# Minibinder recognition of a PqqD family protein

The target is a PqqD family protein from unclassified Acidobacteriota.

Target sequence: MSAPAPVFWQKNPALAWREIDGETIIISPNDSVMHELNDTGSFLWKNIDGRKSAAELAELLVENYEVTPDIALSDTQALLEEMASRKLLVTVPATLGVSP

Starting binder: NNNSPFFNEGSEGARAFQEIFKKMMKKLKKAKTKEEVDKVAKKFSKEVKELAKRLGKRFEAIGLALVDALKDFAEARLQ

Predicted complex (target, then binder):
Amino acid sequence: MSAPAPVFWQKNPALAWREIDGETIIISPNDSVMHELNDTGSFLWKNIDGRKSAAELAELLVENYEVTPDIALSDTQALLEEMASRKLLVTVPATLGVSP
Amino acid sequence: NNNSPFFNEGSEGARAFQEIFKKMMKKLKKAKTKEEVDKVAKKFSKEVKELAKRLGKRFEAIGLALVDALKDFAEARLQ
């Protein structure tokens, strides 16, 4: 069984957001729904840059919080799926050699 | 309980700001110039400040930061 190609996560460029006191407030301009991330969610949001997989984001969580690697990966995957379902993220396939 | 460990549930203040920002985005979608965007931002900054008198200084800071973010988003779209 071959490993699947990694998927990188990117913030939806159509959002407006600001960080206030270590927490992040996001508004989707299309439906004006407001999302509020706590400290941990804001940490991951800050590190989502189109260049990191779920596994890499989970490693950052392990390095910065008291959490085991298995729990960090599970929680990070669940968070990314929830952010995607709220249309806060898009995925960037690991497309090889394709220029913009 | 459907709370995510990474999201806060909205407070009463956050829900009220959501209604203000829904109206603001409607007007920003119609704005065609920087002057029109600025007028919308000024109007809704005032509405945020009025609501914040009931909700406290923390919510004023949050609301004004979001007005600024929406203003910047709308101005970038004009470019």

Every structure and binding effect described here is predicted by computation, not measured.

## The binder's N-terminal loop

The first mutant changes the binder's phenylalanine 7 to tyrosine. In the starting design, this loop residue lies against the target's Leu37, Leu79, Glu82, Met83, Arg86 and Leu88. The mutant scores level with the start, which remains the incumbent, the best design so far and the parent of each new mutant. Tyr7 retains only Leu37 and Leu79, while binder Phe6 reaches target Leu61. The hydroxyl may suit this largely nonpolar patch less well, with the neighboring ring compensating.

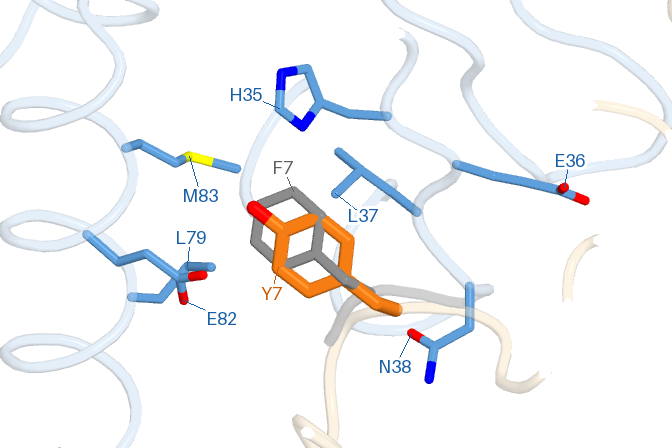
Phenylalanine 7 (gray) to tyrosine (orange), with target residues including Leu37, Leu79 and Met83 in blue. Each close-up shows one of several predicted models, with close polar atoms joined by dashes; only those that persist from model to model count as bonds in the text.

Next door, phenylalanine 6 changes to tyrosine. Binder Phe6 makes a backbone-to-backbone hydrogen bond with target Asn38 and sets its ring against Thr40, Gly41, Asp75 and Leu79. Predicted binding is essentially unchanged, and phenylalanine stays. Tyr6 preserves these contacts and adds a hydrogen bond to Asp75, which perhaps only repays the cost of taking both polar groups out of water.

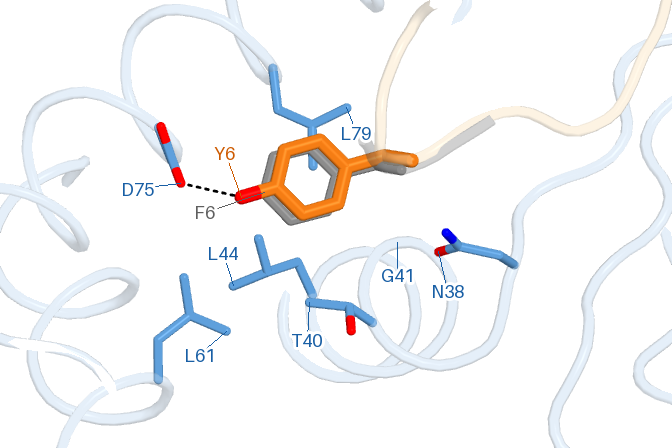
Phenylalanine 6 to tyrosine, beside target Asn38, Thr40, Asp75 and Leu79.

## The helices facing the target's strands

Two binder mutations come together: glutamine 18 to tyrosine in helix 1 and leucine 70 to proline in helix 3. Gln18 only grazes target Ser32, Val33 and Met34, while Leu70 rests on target Ile27. The result is a predicted loss, and neither is kept. The mutant cannot be placed reliably on the target, so its contacts are unknown. Proline, lacking the amide hydrogen that a helix needs, is a plausible cause, but the tyrosine may contribute.

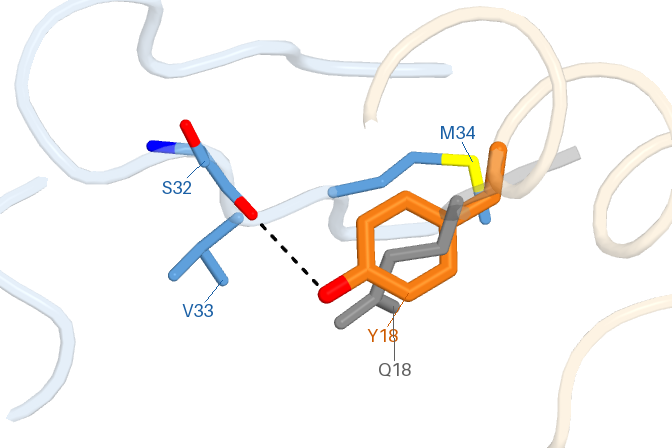
Glutamine 18 to tyrosine, with target Ser32, Val33 and Met34.

Leucine 66 to isoleucine alters a helix 3 residue that touches the target's Ile25 and Ile27. The mutant ties with the incumbent and is set aside. Ile66 holds both contacts and adds target Met34, and binder Glu9 forms a salt bridge with target Arg86. Either isomer seems able to cover this hydrophobic strand surface.

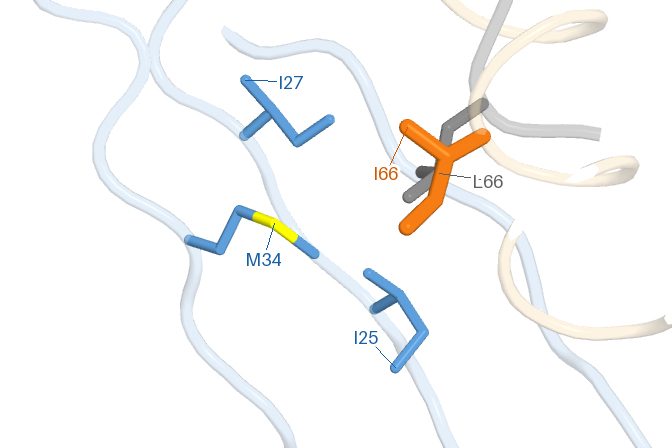
Leucine 66 to isoleucine, facing target Ile25, Ile27 and Met34.

In helix 1, lysine 22 to asparagine replaces a side chain that leans on target Ser32. There is no appreciable predicted change, so lysine remains. The shorter Asn22 scarcely reaches the serine, suggesting that the original contact is worth little.

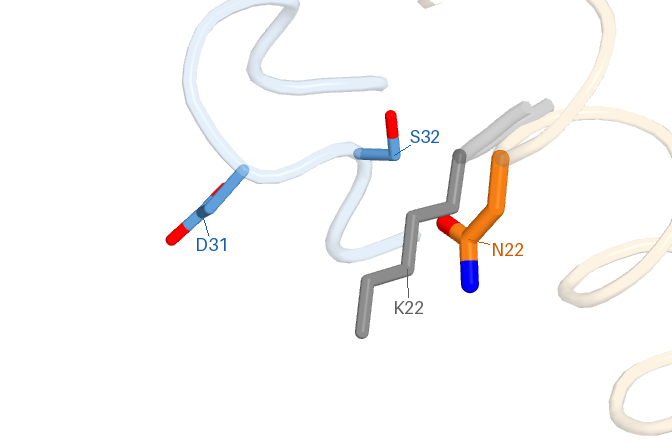
Lysine 22 to asparagine, near target Asp31 and Ser32.

Isoleucine 62 to valine trims a helix 3 side chain that meets target Ile20. This mutant scores alongside the incumbent without displacing it. Val62 touches both Ile20 and Ile25 of the target, binder Phe17 meets target Met34, and the Glu9 salt bridge appears again. A small adjustment in packing may absorb the missing carbon.

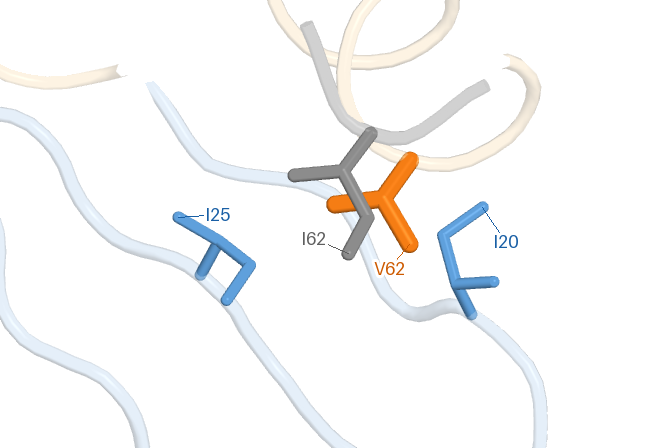
Isoleucine 62 to valine, with target Ile20 and Ile25.

Farther along that helix, leucine 70 to isoleucine changes the branching of a side chain resting on target Ile27. The predicted effect is neutral, and leucine is retained. Ile70 makes the same contact, so this site apparently accepts either aliphatic shape.

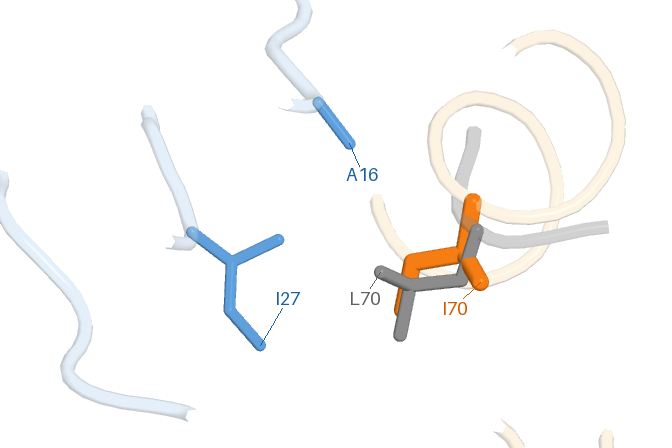
Leucine 70 to isoleucine, beside target Ala16 and Ile27.

## Around target Glu36 and Asn38

The next mutant combines asparagine 8 to valine with alanine 65 to glycine. In the binder's loop, Asn8 hydrogen-bonds to target Glu36 through both backbone and side chain and touches Asn38. In helix 3, Ala65 lies against target Arg18 and Ile20. The pair scores about even with the incumbent, which stays in place.

Val8 keeps the backbone bond and the packing but gives up the side-chain bond, and the backbone of Gly65 bonds to target Arg18. That arginine loses its salt bridges to binder Asp68 and Asp72, while new contacts form elsewhere, including binder Leu66 with target Trp17. These changes may roughly cancel.

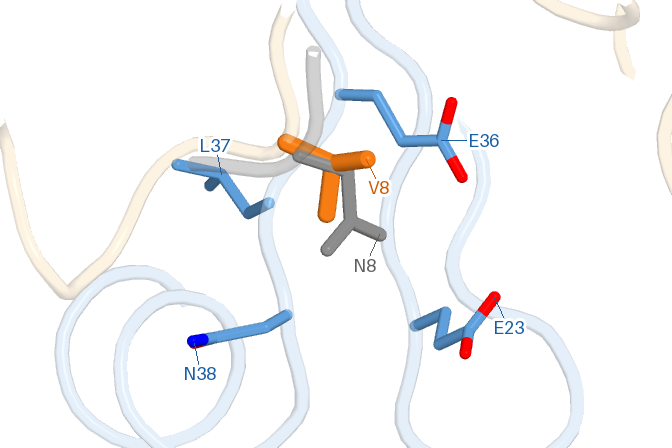
Asparagine 8 to valine, with target Glu23, Glu36, Leu37 and Asn38.

Phenylalanine 17 to arginine changes a helix 1 residue that has no consistent contact with the target. A large predicted gain follows, and this mutant becomes the incumbent. Arg17 lies along target Glu36 and forms a salt bridge with it. The likely explanation is that a long, positive side chain complements an acid that the phenyl ring leaves unpaired.

The surrounding interface adjusts too. Binder Gln18 bonds to the backbone of target Met34, binder Phe21 meets target Ser32, and binder Glu9 pairs with target Arg86. Some contacts lapse, among them the side-chain bond from binder Asn8 to Glu36.

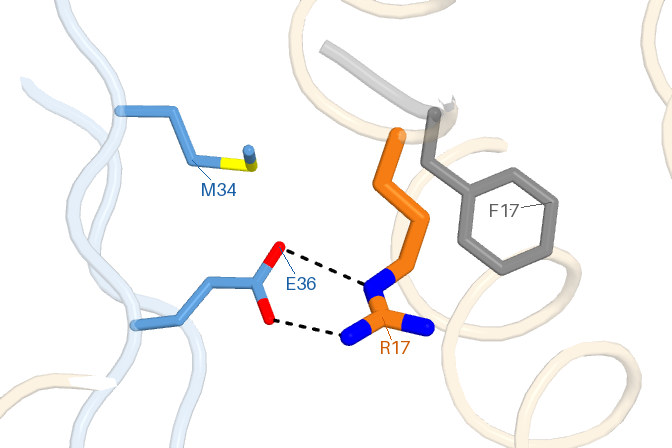
Phenylalanine 17 to arginine near target Met34 and Glu36, with the old binder superimposed on the new pose.

With Arg17 in place, proline 5 changes to asparagine. This binder loop residue uses its backbone to hydrogen-bond with target Asn38. Neither a gain nor a loss is predicted, and proline stays. Asn5 makes the same bond, which evidently does not need the proline ring. New contacts from binder Asn3 to target Ala78 and Leu79 bring no apparent benefit.

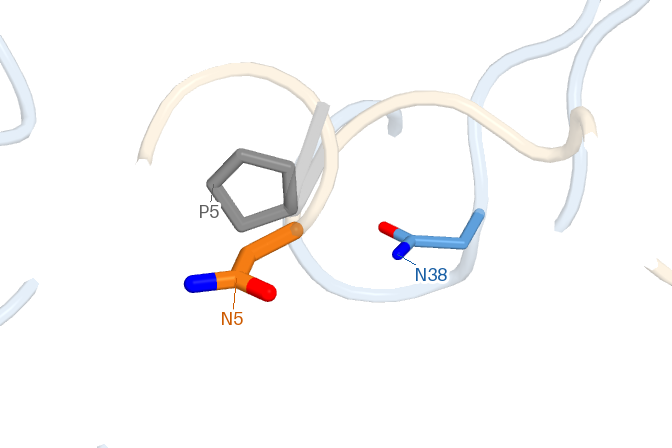
Proline 5 to asparagine, beside target Asn38.

Proline 5 to glutamine puts a longer amide at the same site, where the backbone bonds to target Asn38. The mutant scores on a par with the incumbent and is not adopted. Gln5 preserves that bond and adds another to target Asp75. As with Tyr6, reaching this aspartate earns little, possibly because water serves it equally well.

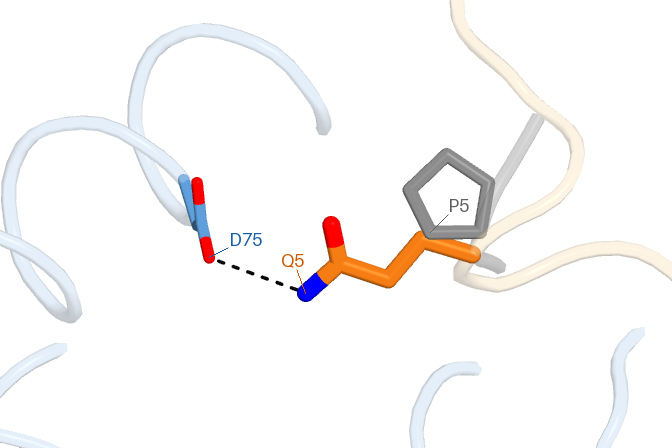
Proline 5 to glutamine, with target Asp75.

## The strand surface from target Ala16 to Met34

Alanine 69 to phenylalanine enlarges a helix 3 residue that, in the incumbent, touches only target Arg18. The mutant scores above the incumbent and takes its place, carrying both Arg17 and Phe69. The new ring spreads across target Ala16, Trp17, Arg18, Ile25 and Ile27, probably burying nonpolar surface that a methyl group cannot cover. Binder Leu66 gives up its contact with Ile27, and binder Arg58 gains a salt bridge to target Asp21.

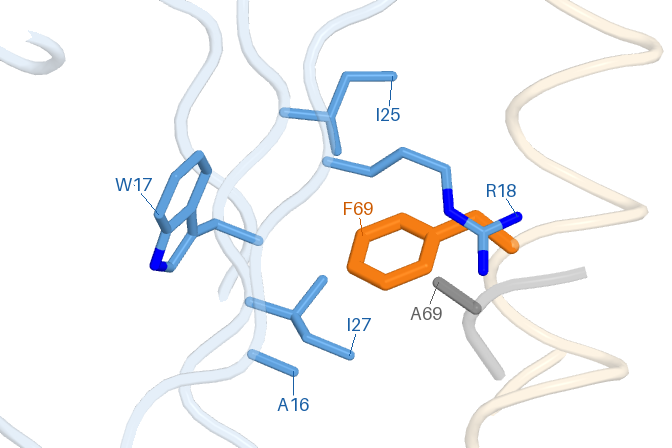
Alanine 69 to phenylalanine, with target Ala16, Trp17, Arg18, Ile25 and Ile27.

Glutamate 9 to glycine is then paired with phenylalanine 73 to leucine. The loop's Glu9 forms a salt bridge with target Arg86, and Phe73 of helix 3 covers target Ala16, Ile27 and Pro29. Predicted binding holds steady, leaving the incumbent as it is. Gly9 has no lasting contact, Leu73 keeps Ala16 and Ile27 but not Pro29, and binder Leu70 parts from Ile27. Both the salt bridge and the full reach of this ring appear dispensable.

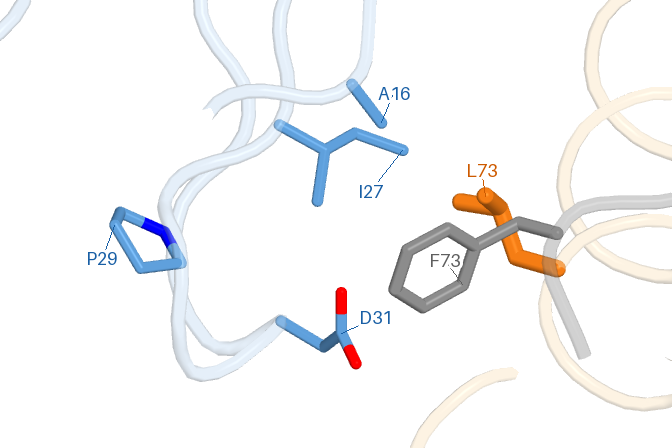
Phenylalanine 73 to leucine, near target Ala16, Ile27 and Pro29.

Another mutant joins glutamine 18 to glutamate with aspartate 68 to phenylalanine. Binder Gln18 touches target Met34 and bonds to its backbone, while binder Asp68 pairs with target Arg18. This combination scores below the incumbent and is dropped. Glu18 and Phe68 only brush their respective partners. Glutamate lacks glutamine's hydrogen-bond donor and phenylalanine lacks aspartate's charge, so either lost interaction, or both, could be responsible.

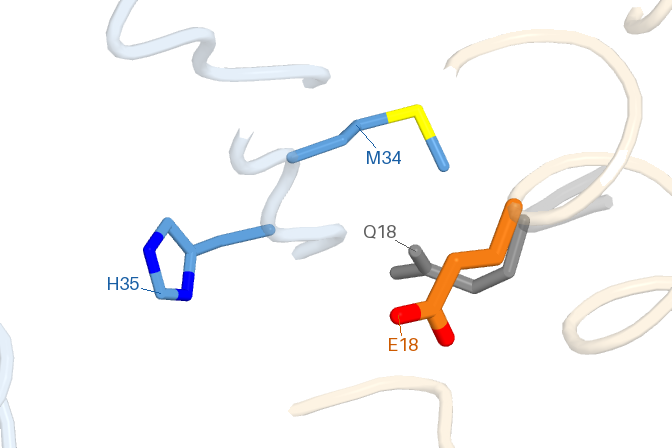
Glutamine 18 to glutamate, beside target Met34 and His35.

## The loop and helices together

Asparagine 8 to valine and alanine 65 to glycine return, now alongside Arg17 and Phe69. Here binder Asn8 bonds to target Glu23, pairs with the backbone of Glu36 and touches Asn38, while binder Ala65 meets target Ile20. The outcome is a predicted gain, and both mutations enter the incumbent.

Val8 loses the Glu23 bond but retains the backbone pairing and fits against Glu36 and Asn38. Gly65 hardly reaches Ile20, and binder Arg58 adds a bond to the backbone of target Asp21. The same pair is neutral in the starting design, so context matters. Perhaps valine suits a Glu36 already paired with Arg17, or glycine helps helix 3 settle around Phe69. Neither mutation can be credited alone.

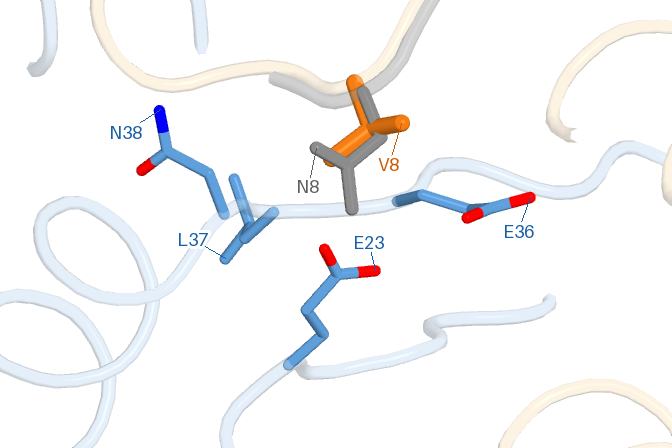
Asparagine 8 to valine, among target Glu23, Glu36, Leu37 and Asn38.

Valine 8 to asparagine next accompanies arginine 17 to tyrosine. Both binder residues lie against target Glu36, Val8 with a backbone bond and Arg17 with a salt bridge. The mutant scores far below the incumbent and is discarded. Tyr17 still touches Glu36 but offers no positive charge, while Asn8 keeps the backbone bond and adds hydrogen bonds to target Glu23 and Glu36. Losing the salt bridge probably matters most, given the effect of introducing Arg17 alone, although position 8 may share in the loss.

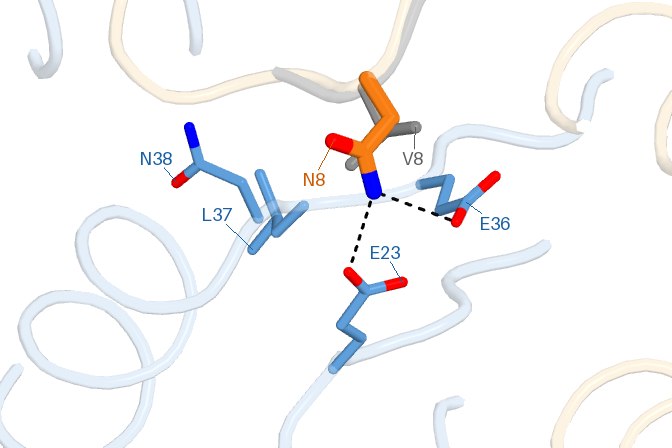
Valine 8 to asparagine, with target Glu23, Glu36 and Asn38.

Phenylalanine 6 to histidine is combined with leucine 66 to aspartate. Binder Phe6 sits among target Thr40, Gly41, Leu44, Asp75 and Leu79, and binder Leu66 covers target Ile25 and Met34. The predicted loss is large, and the incumbent stands.

His6 keeps the backbone bond to target Asn38 and hydrogen-bonds to Thr40 and Asp75, but no longer reaches Leu44. Asp66 leaves its nonpolar partners for a salt bridge with target Arg18, and binder Arg58 loses its hold on target Asp21. The new polar contacts seem a poor exchange for hydrophobic burial, though the share of each mutation is unknown.

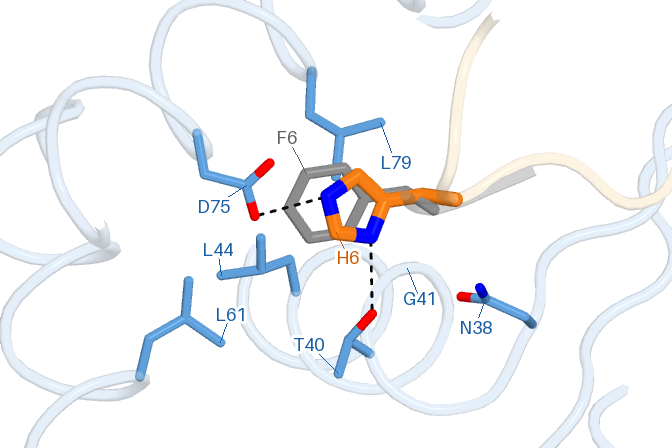
Phenylalanine 6 to histidine, among target Thr40, Leu44, Asp75 and Leu79.

## The interface as a whole

The best design of the series carries Val8, Arg17, Gly65 and Phe69. It scores far above the start, and its interface is predicted with confidence.

Final binder: NNNSPFFVEGSEGARARQEIFKKMMKKLKKAKTKEEVDKVAKKFSKEVKELAKRLGKRFEAIGLGLVDFLKDFAEARLQ

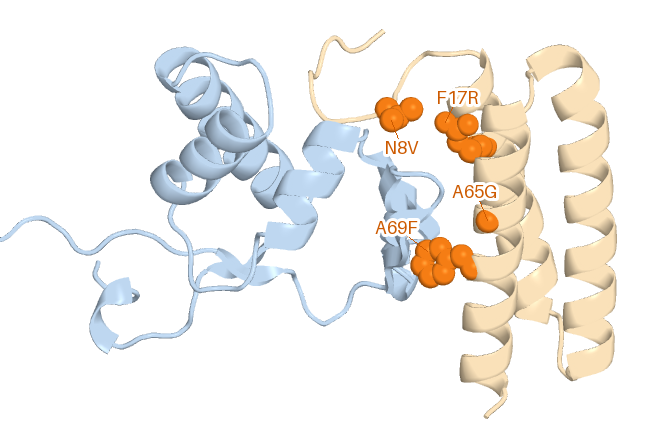
The final complex, with the target pale blue, the binder pale orange and side chains that differ from the start as orange spheres.

The predictions favor a binder whose loop pairs with the target's backbone while its helices cover the nonpolar strand surface. In the loop, positions 6 and 8 bond to target Asn38 and Glu36, and aromatic rings at 6 and 7 lie against the region around target Leu79. Phenylalanine and tyrosine both serve.

The clearest preferences are for arginine at binder position 17, opposite target Glu36, and a large hydrophobic ring at 69, spanning the strands that carry target Ala16 and Ile27. With those present, valine at 8 and glycine at 65 are favored as a pair. Binder Phe21 and aliphatic side chains at 66 and 70 extend the nonpolar cover. Around them, the favored design keeps Gln18 bonded to target Met34, Arg58 paired with target Asp21 and Glu23, and an aspartate facing target Arg18.

The substitutions tried at binder positions 5, 9, 22, 62 and 73 make little predicted difference, as do extra hydrogen bonds to target Asp75. The evidence on what to avoid comes from double mutants and is therefore less specific. It argues against proline within helix 3, removing the charge at 17, giving up the polar contacts at 18 and 68 together, and making the hydrophobic positions 6 and 66 polar, even when new hydrogen bonds or salt bridges result.